# A nanobody against the helix and strand of a YCII-related protein

An arginine stood out from a strand of the target, a YCII-related domain-containing protein from Uliginosibacterium sp., with both positive and negative side chains of the starting nanobody gathered around it. All structures and binding outcomes described here were computed by a structure prediction model, and none was measured experimentally.

Target sequence: MKYYVIESHFEKPFETFGDIVPQHRAWLQAWYDKGVLLCSGPKSDKTGGMLVGRADDISAMQALIDGDPYHRNGLARYRIQEFDAVKKAAVLEAG

Starting nanobody: QVQLVESGGGLVQAGGSLRLSCAASGRAVSRLTMGWFRQAPGKEREFVAAISAYSDSTYYADSVKGRFTISRDNAKNTVYLQMNSLKPEDTAVYYCAATKEVYIGRLRPSDLDYWGQGTQVTVSS

Predicted structure:
Amino acid sequence: MKYYVIESHFEKPFETFGDIVPQHRAWLQAWYDKGVLLCSGPKSDKTGGMLVGRADDISAMQALIDGDPYHRNGLARYRIQEFDAVKKAAVLEAG
Amino acid sequence: QVQLVESGGGLVQAGGSLRLSCAASGRAVSRLTMGWFRQAPGKEREFVAAISAYSDSTYYADSVKGRFTISRDNAKNTVYLQMNSLKPEDTAVYYCAATKEVYIGRLRPSDLDYWGQGTQVTVSS
Repeated sequence: MKYYVIESHFEKPFETFGDIVPQHRAWLQAWYDKGVLLCSGPKSDKTGGMLVGRADDISAMQALIDGDPYHRNGLARYRIQEFDAVKKAAVLEAG
Repeated sequence: QVQLVESGGGLVQAGGSLRLSCAASGRAVSRLTMGWFRQAPGKEREFVAAISAYSDSTYYADSVKGRFTISRDNAKNTVYLQMNSLKPEDTAVYYCAATKEVYIGRLRPSDLDYWGQGTQVTVSS
């Protein structure tokens, strides 16, 4: 089990995203329901978002991004960082 | 350190094809995010295609989508750009570039740490 930080960067002003915003939020919920996403939200500077996930390998993160309505509409690009969670809160051990 | 050497450029008629090669050394191409950029005279470098580290995830600029294909050959430690249905507006110096970081989507020149010296592609009408 590997942990991932995914940083996204918006390619266009957020106010232009329109109906793609609720589609993106529905997409996030599906990956939360799978137990792959752990938390996510906008960066403090509003230039994009941050997602934290876990999976057996990076291919699950790439599949997640490939399905993101922001990615599919050319609205975001992503950097992925893998890490080993050698220490983690008890709630993550249950999940 | 990672070094990149492009080859395969040349003169070709409109509608023709070329395959560019980017031979890498110092690191396996499977562990590099790699991209092709191009620069026409008097213009800024523009993104053409990318292939992500550790996967076959690819991304293309709208202007080349459906005509160009990026791929990698791990045995030769080389990344290719297959360019089909070439147009005069494809005329440029093509650069291969790489980073050790994992990116998905469009790449910016500032994302890349290693650059080749470029190969000229000229498409005649």

Numbering is sequential along each chain and follows no antibody scheme. That arginine, target Arg77, formed a salt bridge with binder Asp111 and lay close to binder Arg106 and Arg108. The nanobody's CDR3 loop ran along the same strand, with Val102 and Ile104 making backbone hydrogen bonds to target Ile80 and Tyr78. Next to the strand, a target helix presented Ile58, Gln62, Ile65 and Asp66 toward CDR2 and CDR3.

## Arg77 and the strand beside CDR3

The first design carried R108L, replacing an arginine that rested against target Arg77 despite their shared charge. The substitution was predicted to stabilize the complex, and this design became the baseline. Leu108 still packed against Arg77, so the gain probably came from keeping the contact while removing the repulsion.

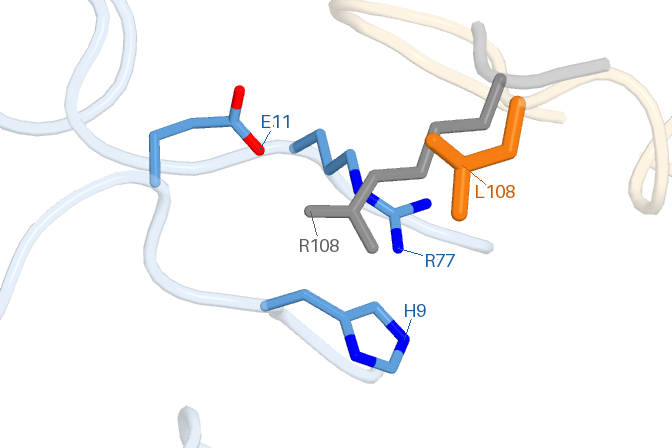
R108L near target His9, Glu11 and Arg77, with the old side chain in gray, the new one in orange and target residues in blue. These views use one predicted model apiece and draw its polar contacts as dashes; the description keeps to bonds found in a majority of the models.

Y54L + V102L changed a tyrosine that grazed target Ile58 and Gln62 and a valine seated on target Ile58 and Ile80. The modelled interface deteriorated. Both leucines packed against Ile58, and Leu102 kept its contacts with Ile80, but the backbone of binder Ala53 lost a hydrogen bond to Gln62. The loops may have shifted, although neither substitution could be blamed individually.

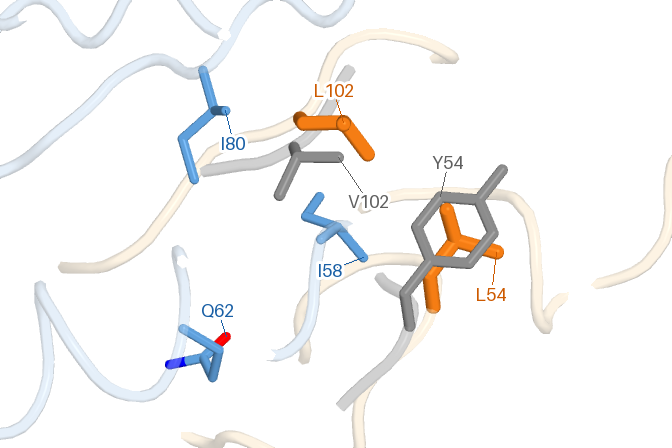
Y54L + V102L with target Ile58, Gln62 and Ile80.

In K100S + Y103I, the original lysine had no consistent partner, while the tyrosine lay against target Arg79. This pair was predicted to destabilize the complex. Ser100 found no partner either, and Ile103 only brushed target Tyr78 and Arg79, though binder Glu101 and Asp111 gained contacts with Arg79. Lost packing at 103 was a plausible cause, but an effect of Ser100 could not be excluded.

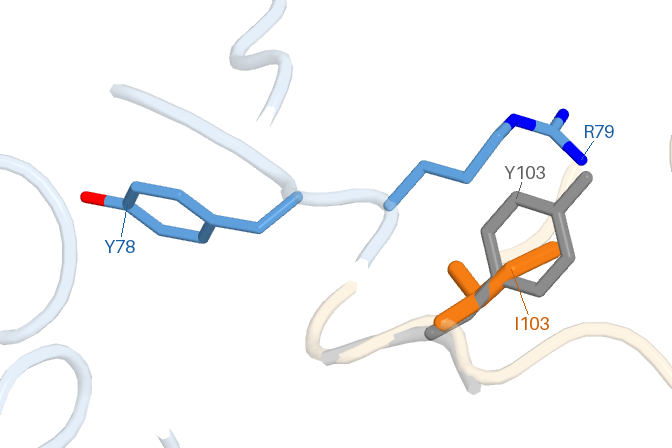
Y103I beside target Tyr78 and Arg79.

## Between the helix and the strand

I104V shortened a side chain that touched target Gln62, Ile65 and Tyr78. The modelled interface was essentially unchanged, and the baseline stayed. Val104 gave up Gln62 but retained the other packing and the backbone bond to Tyr78, suggesting that isoleucine's extra carbon contributed little.

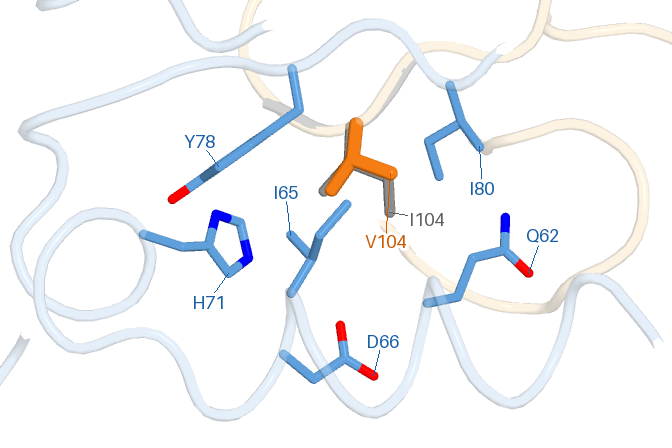
I104V among target Gln62, Ile65, Asp66, His71, Tyr78 and Ile80.

S52A removed the hydroxyl from a CDR2 serine with no persistent target contact. Predicted stability stayed level, so the substitution was not kept. Ala52 just reached target Gln62, while binder Ile104 stopped packing against that residue, apparently an exchange of little consequence.

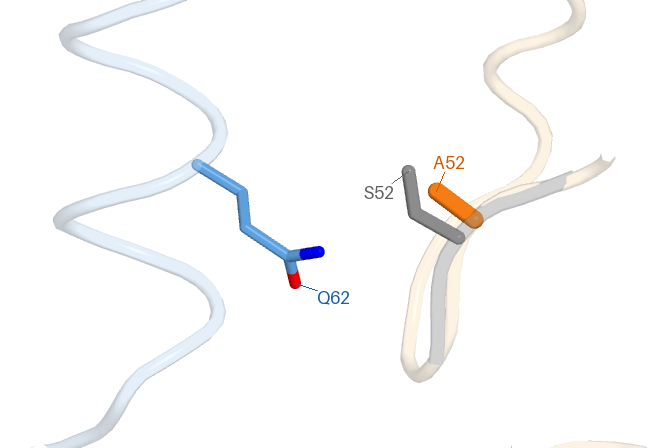
S52A near target Gln62.

V102Y + L108E altered the valine on target Ile58 and Ile80 together with the leucine on target Arg77. The complex was predicted to be destabilized. Tyr102 preserved the valine's contacts, but Glu108 hardly met Arg77 and formed no salt bridge despite its opposite charge. Target Gln62 also traded its hydrogen bond with binder Ala53 for one with binder Ser57. Added bulk at 102 or lost packing at 108 could have been responsible.

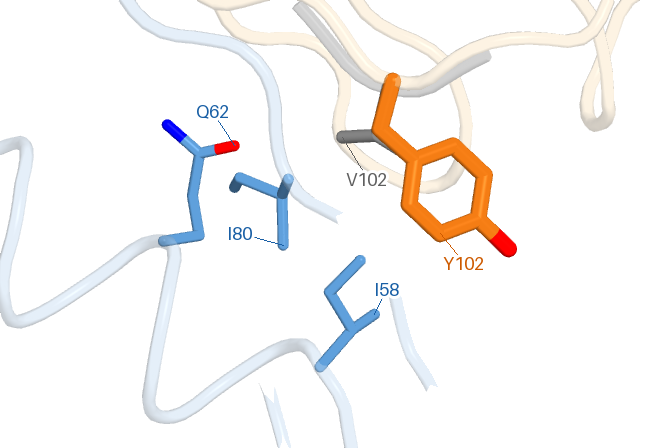
V102Y with target Ile58, Gln62 and Ile80.

Y103Q + R106W replaced the tyrosine on target Arg79 and an arginine that formed a salt bridge with target Glu11, close to Arg77. The modelled interface deteriorated sharply. The nanobody could no longer be placed reliably, leaving no new contacts to interpret. Removing aromatic packing and a charge pair together may have cost CDR3 too much support.

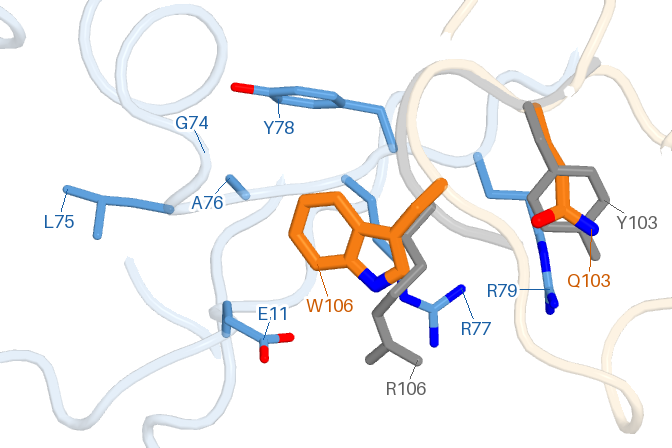
Y103Q + R106W with target Glu11 and the stretch from Gly74 to Arg79.

I104L moved the branch point of the side chain lying against target Gln62, Ile65 and Tyr78. It was predicted neither to stabilize nor to destabilize the complex appreciably, and Ile104 remained. Leucine kept those contacts and added target Ile80, so this space seemed to accept several aliphatic shapes without rewarding extra packing.

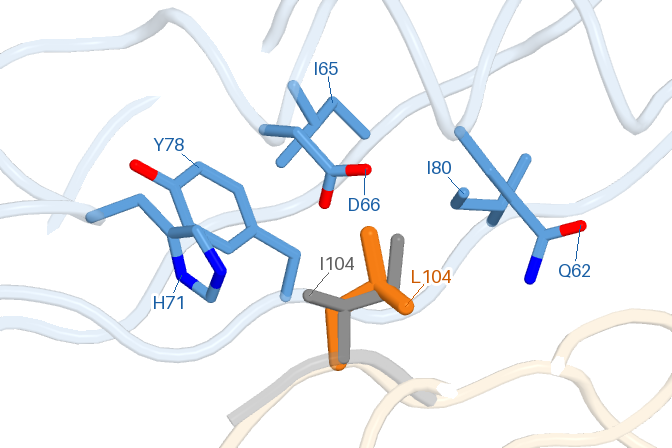
I104L facing target Gln62, Ile65, Tyr78 and Ile80.

I104Y put an aromatic ring in place of the same isoleucine between helix and strand. Here the modelled interface deteriorated. Tyr104 kept the old contacts, reached target Ile80 and hydrogen-bonded to target Gln62, but binder Ala53 lost its backbone bond to that glutamine. The larger ring may have made its contacts at the expense of CDR2.

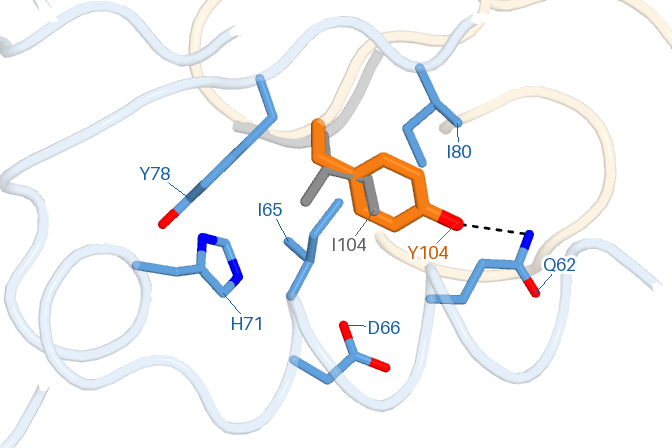
I104Y facing target Gln62, Ile65, Tyr78 and Ile80.

Y103Q alone exchanged the ring lying on target Arg79 for a flexible amide. It was predicted to destabilize the complex. Gln103 still packed against Arg79, so the contacts offered no clear explanation, although an aromatic face generally suits an arginine's flat, charged end. The loss was smaller than with Y103Q + R106W, implying that the tryptophan substitution had added to the damage.

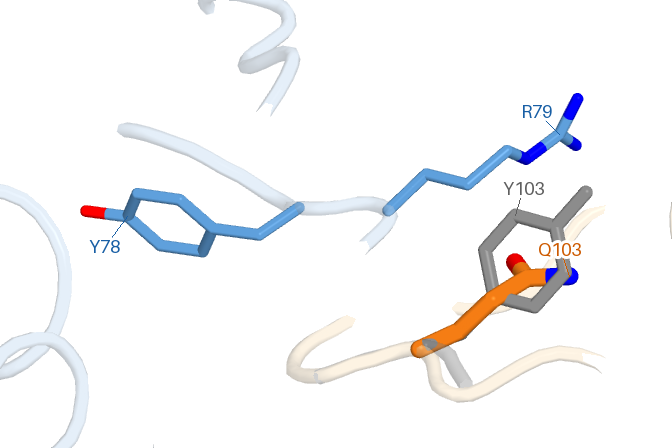
Y103Q beside target Tyr78 and Arg79.

Y54R + I104K introduced positive charges at the tyrosine skimming target Ile58 and Gln62 and at the isoleucine on target Gln62, Ile65 and Tyr78. The modelled interface improved, and both substitutions joined R108L in the baseline. Arg54 packed against Ile58 and formed a salt bridge with target Glu82. Lys104 kept the backbone bond and the packing on Ile65 and Tyr78, while adding a hydrogen bond to Gln62 and a salt bridge with target Asp66. Binder Tyr59 also gained a hydrogen bond to target His71. Lysine seemed well suited, with a hydrocarbon stem to replace isoleucine and a charged tip for the polar rim, but this design alone could not apportion the credit.

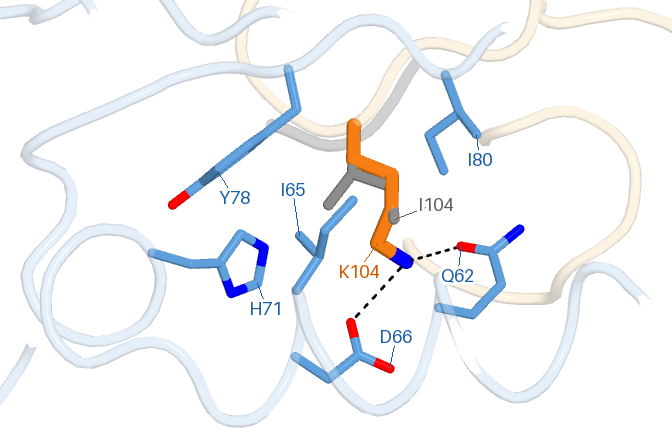
I104K among target Gln62, Ile65, Asp66, His71, Tyr78 and Ile80.

## The flanks at CDR2 and Glu11

S52A was made on this new baseline, where the serine still lacked a regular target partner. The modelled interface held about even, and Ser52 was retained. Ala52 made no lasting contact either. Binder Ser55 and the backbone of Arg54 gained hydrogen bonds to target Gln62, but these brought no evident benefit.

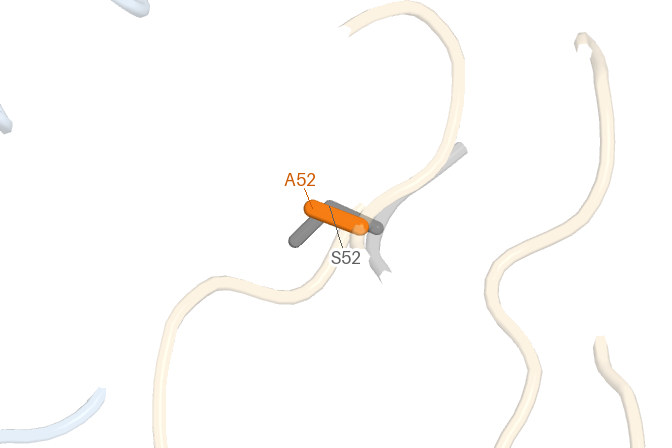
S52A, with no target residue near enough to be drawn.

R106Y removed the charge from the arginine that paired with target Glu11 while sitting near target Arg77. This was predicted to destabilize the complex. Tyr106 made only glancing contact with either residue. Unlike the arginine originally at 108, Arg106 had an acidic partner on the target, and that attraction apparently outweighed the nearby repulsion.

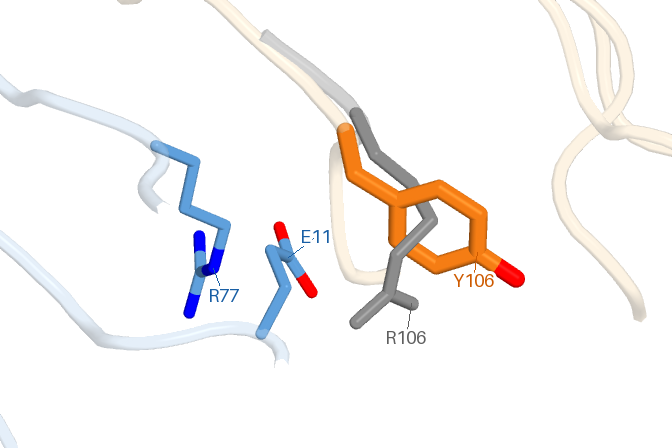
R106Y with target Glu11 and Arg77.

R106S replaced the same partner of target Glu11 with a small polar residue. The modelled interface deteriorated severely, and no dependable binding orientation emerged. Serine offered neither the charge nor the reach of arginine, which fitted the idea that the salt bridge helped to position CDR3.

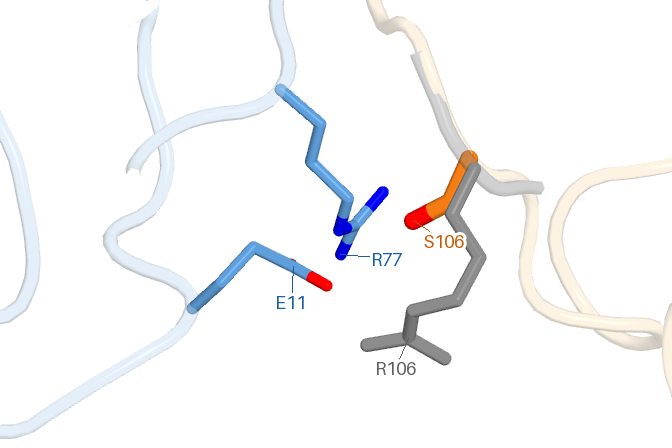
R106S laid onto the earlier design's pose, with target Glu11 and Arg77.

S57V changed a CDR2 serine in marginal contact with target Asp66. Predicted stability hardly moved, and the baseline stood. Val57 touched Asp66 just as lightly, suggesting that this position was too peripheral for the change in polarity to matter.

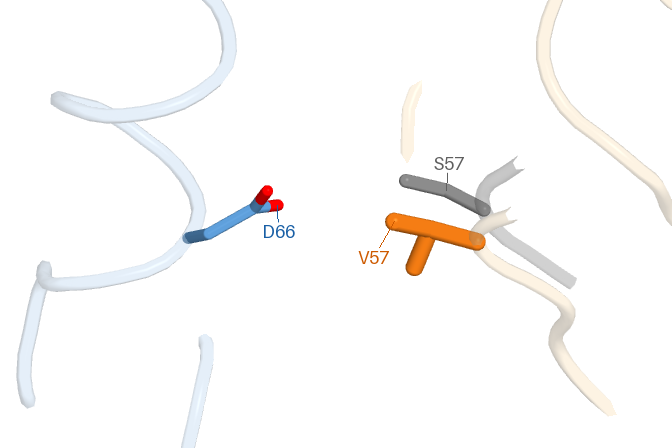
S57V near target Asp66.

## Ile58, Gln62 and the adjoining strand

V102Y, now on its own, enlarged the residue seated on target Ile58 and Ile80. The modelled interface neither improved nor deteriorated noticeably, so valine stayed. Tyr102 maintained the packing and the backbone bond to Ile80, while binder Arg54 lost its salt bridge with target Glu82, a hint that this bridge was worth little.

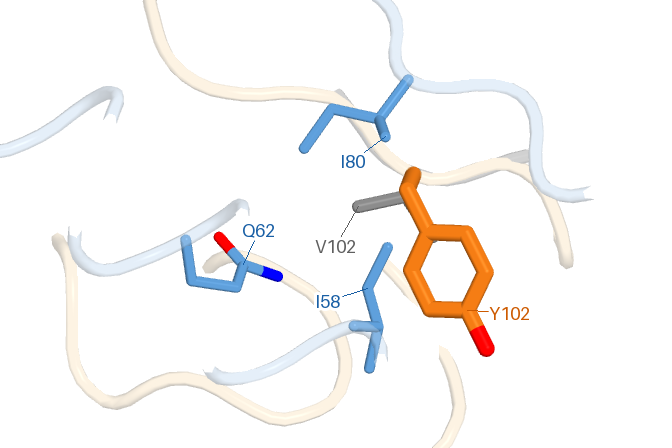
V102Y against target Ile58, Gln62 and Ile80.

R54Y restored the original tyrosine in place of the arginine that contacted target Ile58 and Glu82. The reversion was predicted to stabilize the complex and became the baseline. Tyr54 packed against Ile58 without the salt bridge, while target Gln62 gained a hydrogen bond from binder Ser55 and packing from binder Val102. The loops may have settled more closely around that glutamine. Because this design differed from the R108L baseline only by I104K, it also identified the lysine as the source of the earlier gain.

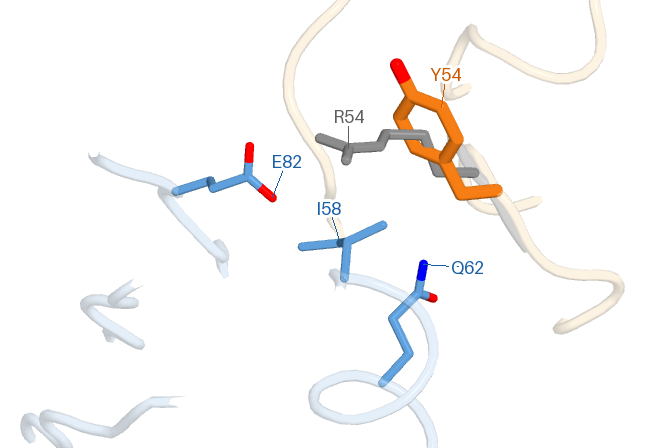
R54Y with target Ile58, Gln62 and Glu82.

Y103E + R106M replaced the tyrosine on target Arg79 and the arginine paired with target Glu11. A large destabilization was predicted. Glu103 did form a salt bridge with Arg79, but Met106 scarcely reached Glu11 or Arg77. Farther away, binder Tyr54 lost its packing on target Ile58, and binder Ser55 and Val102 lost their contacts with target Gln62. The new charge pair evidently could not offset the losses, and either substitution may have contributed.

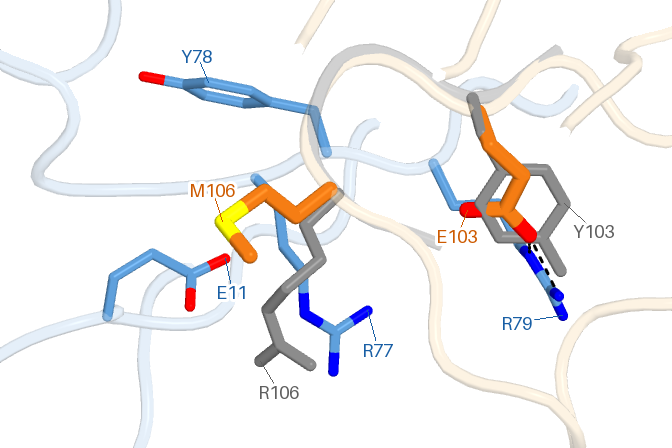
Y103E + R106M with target Glu11, Arg77, Tyr78 and Arg79.

V102Y was repeated with Tyr54 in the binder, where the valine touched target Gln62 as well as Ile58 and Ile80. This time the modelled interface deteriorated greatly. Tyr102 held on to Ile58 and Ile80 but not Gln62, which also lost its hydrogen bonds with binder Ser55 and Lys104. The same substitution had been neutral alongside Arg54, so tyrosines at both 54 and 102 may have crowded this part of the helix.

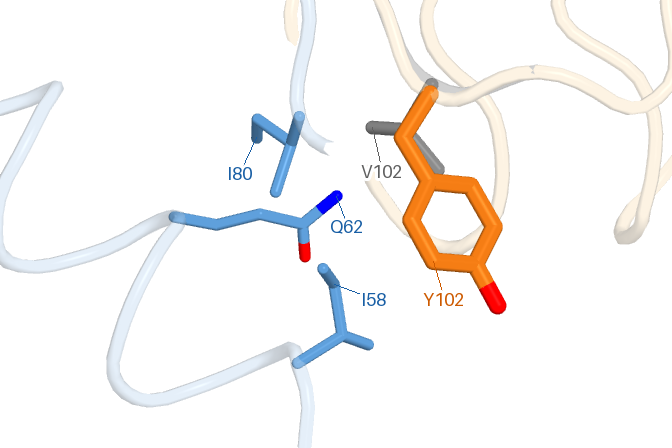
V102Y beside target Ile58, Gln62 and Ile80.

## The interface as a whole

The best design was the one produced by the R54Y reversion, which differed from the start only by I104K + R108L. Its interface was modelled with confidence, and the complex was predicted to be far more stable than the starting one.

Final nanobody: QVQLVESGGGLVQAGGSLRLSCAASGRAVSRLTMGWFRQAPGKEREFVAAISAYSDSTYYADSVKGRFTISRDNAKNTVYLQMNSLKPEDTAVYYCAATKEVYKGRLLPSDLDYWGQGTQVTVSS

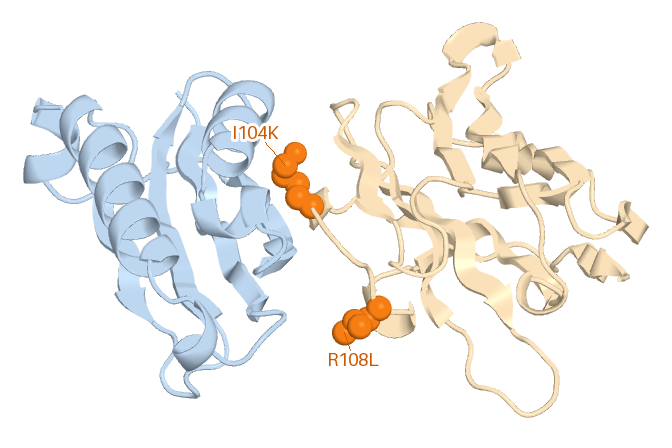
The final complex, with the target in pale blue, the binder in pale orange and side chains that differ from the start as orange spheres.

The predictions favored a CDR3 whose backbone paired with target Ile80 and Tyr78 through binder positions 102 and 104. At 104 they preferred lysine, which could lie across target Ile65 and Tyr78 and still reach Gln62 and Asp66. Aliphatic residues were adequate there, and tyrosine was poorer. A compact valine suited 102, particularly with binder Tyr54 resting on target Ile58 and binder Ala53 and Ser55 bonding to target Gloutside-facing Gln62.

Along the strand, the favored binder had an aromatic residue at 103 against target Arg79 and an arginine at 106 for target Glu11. Target Arg77 was best met by a neutral leucine at 108, with binder Asp111 supplying the opposite charge. The predictions argued against giving up Arg106 or Tyr103, keeping an arginine at 108, or placing tyrosines at both 54 and 102. A new salt bridge was not enough in itself, and the most useful one came from a side chain that also preserved the packing already there.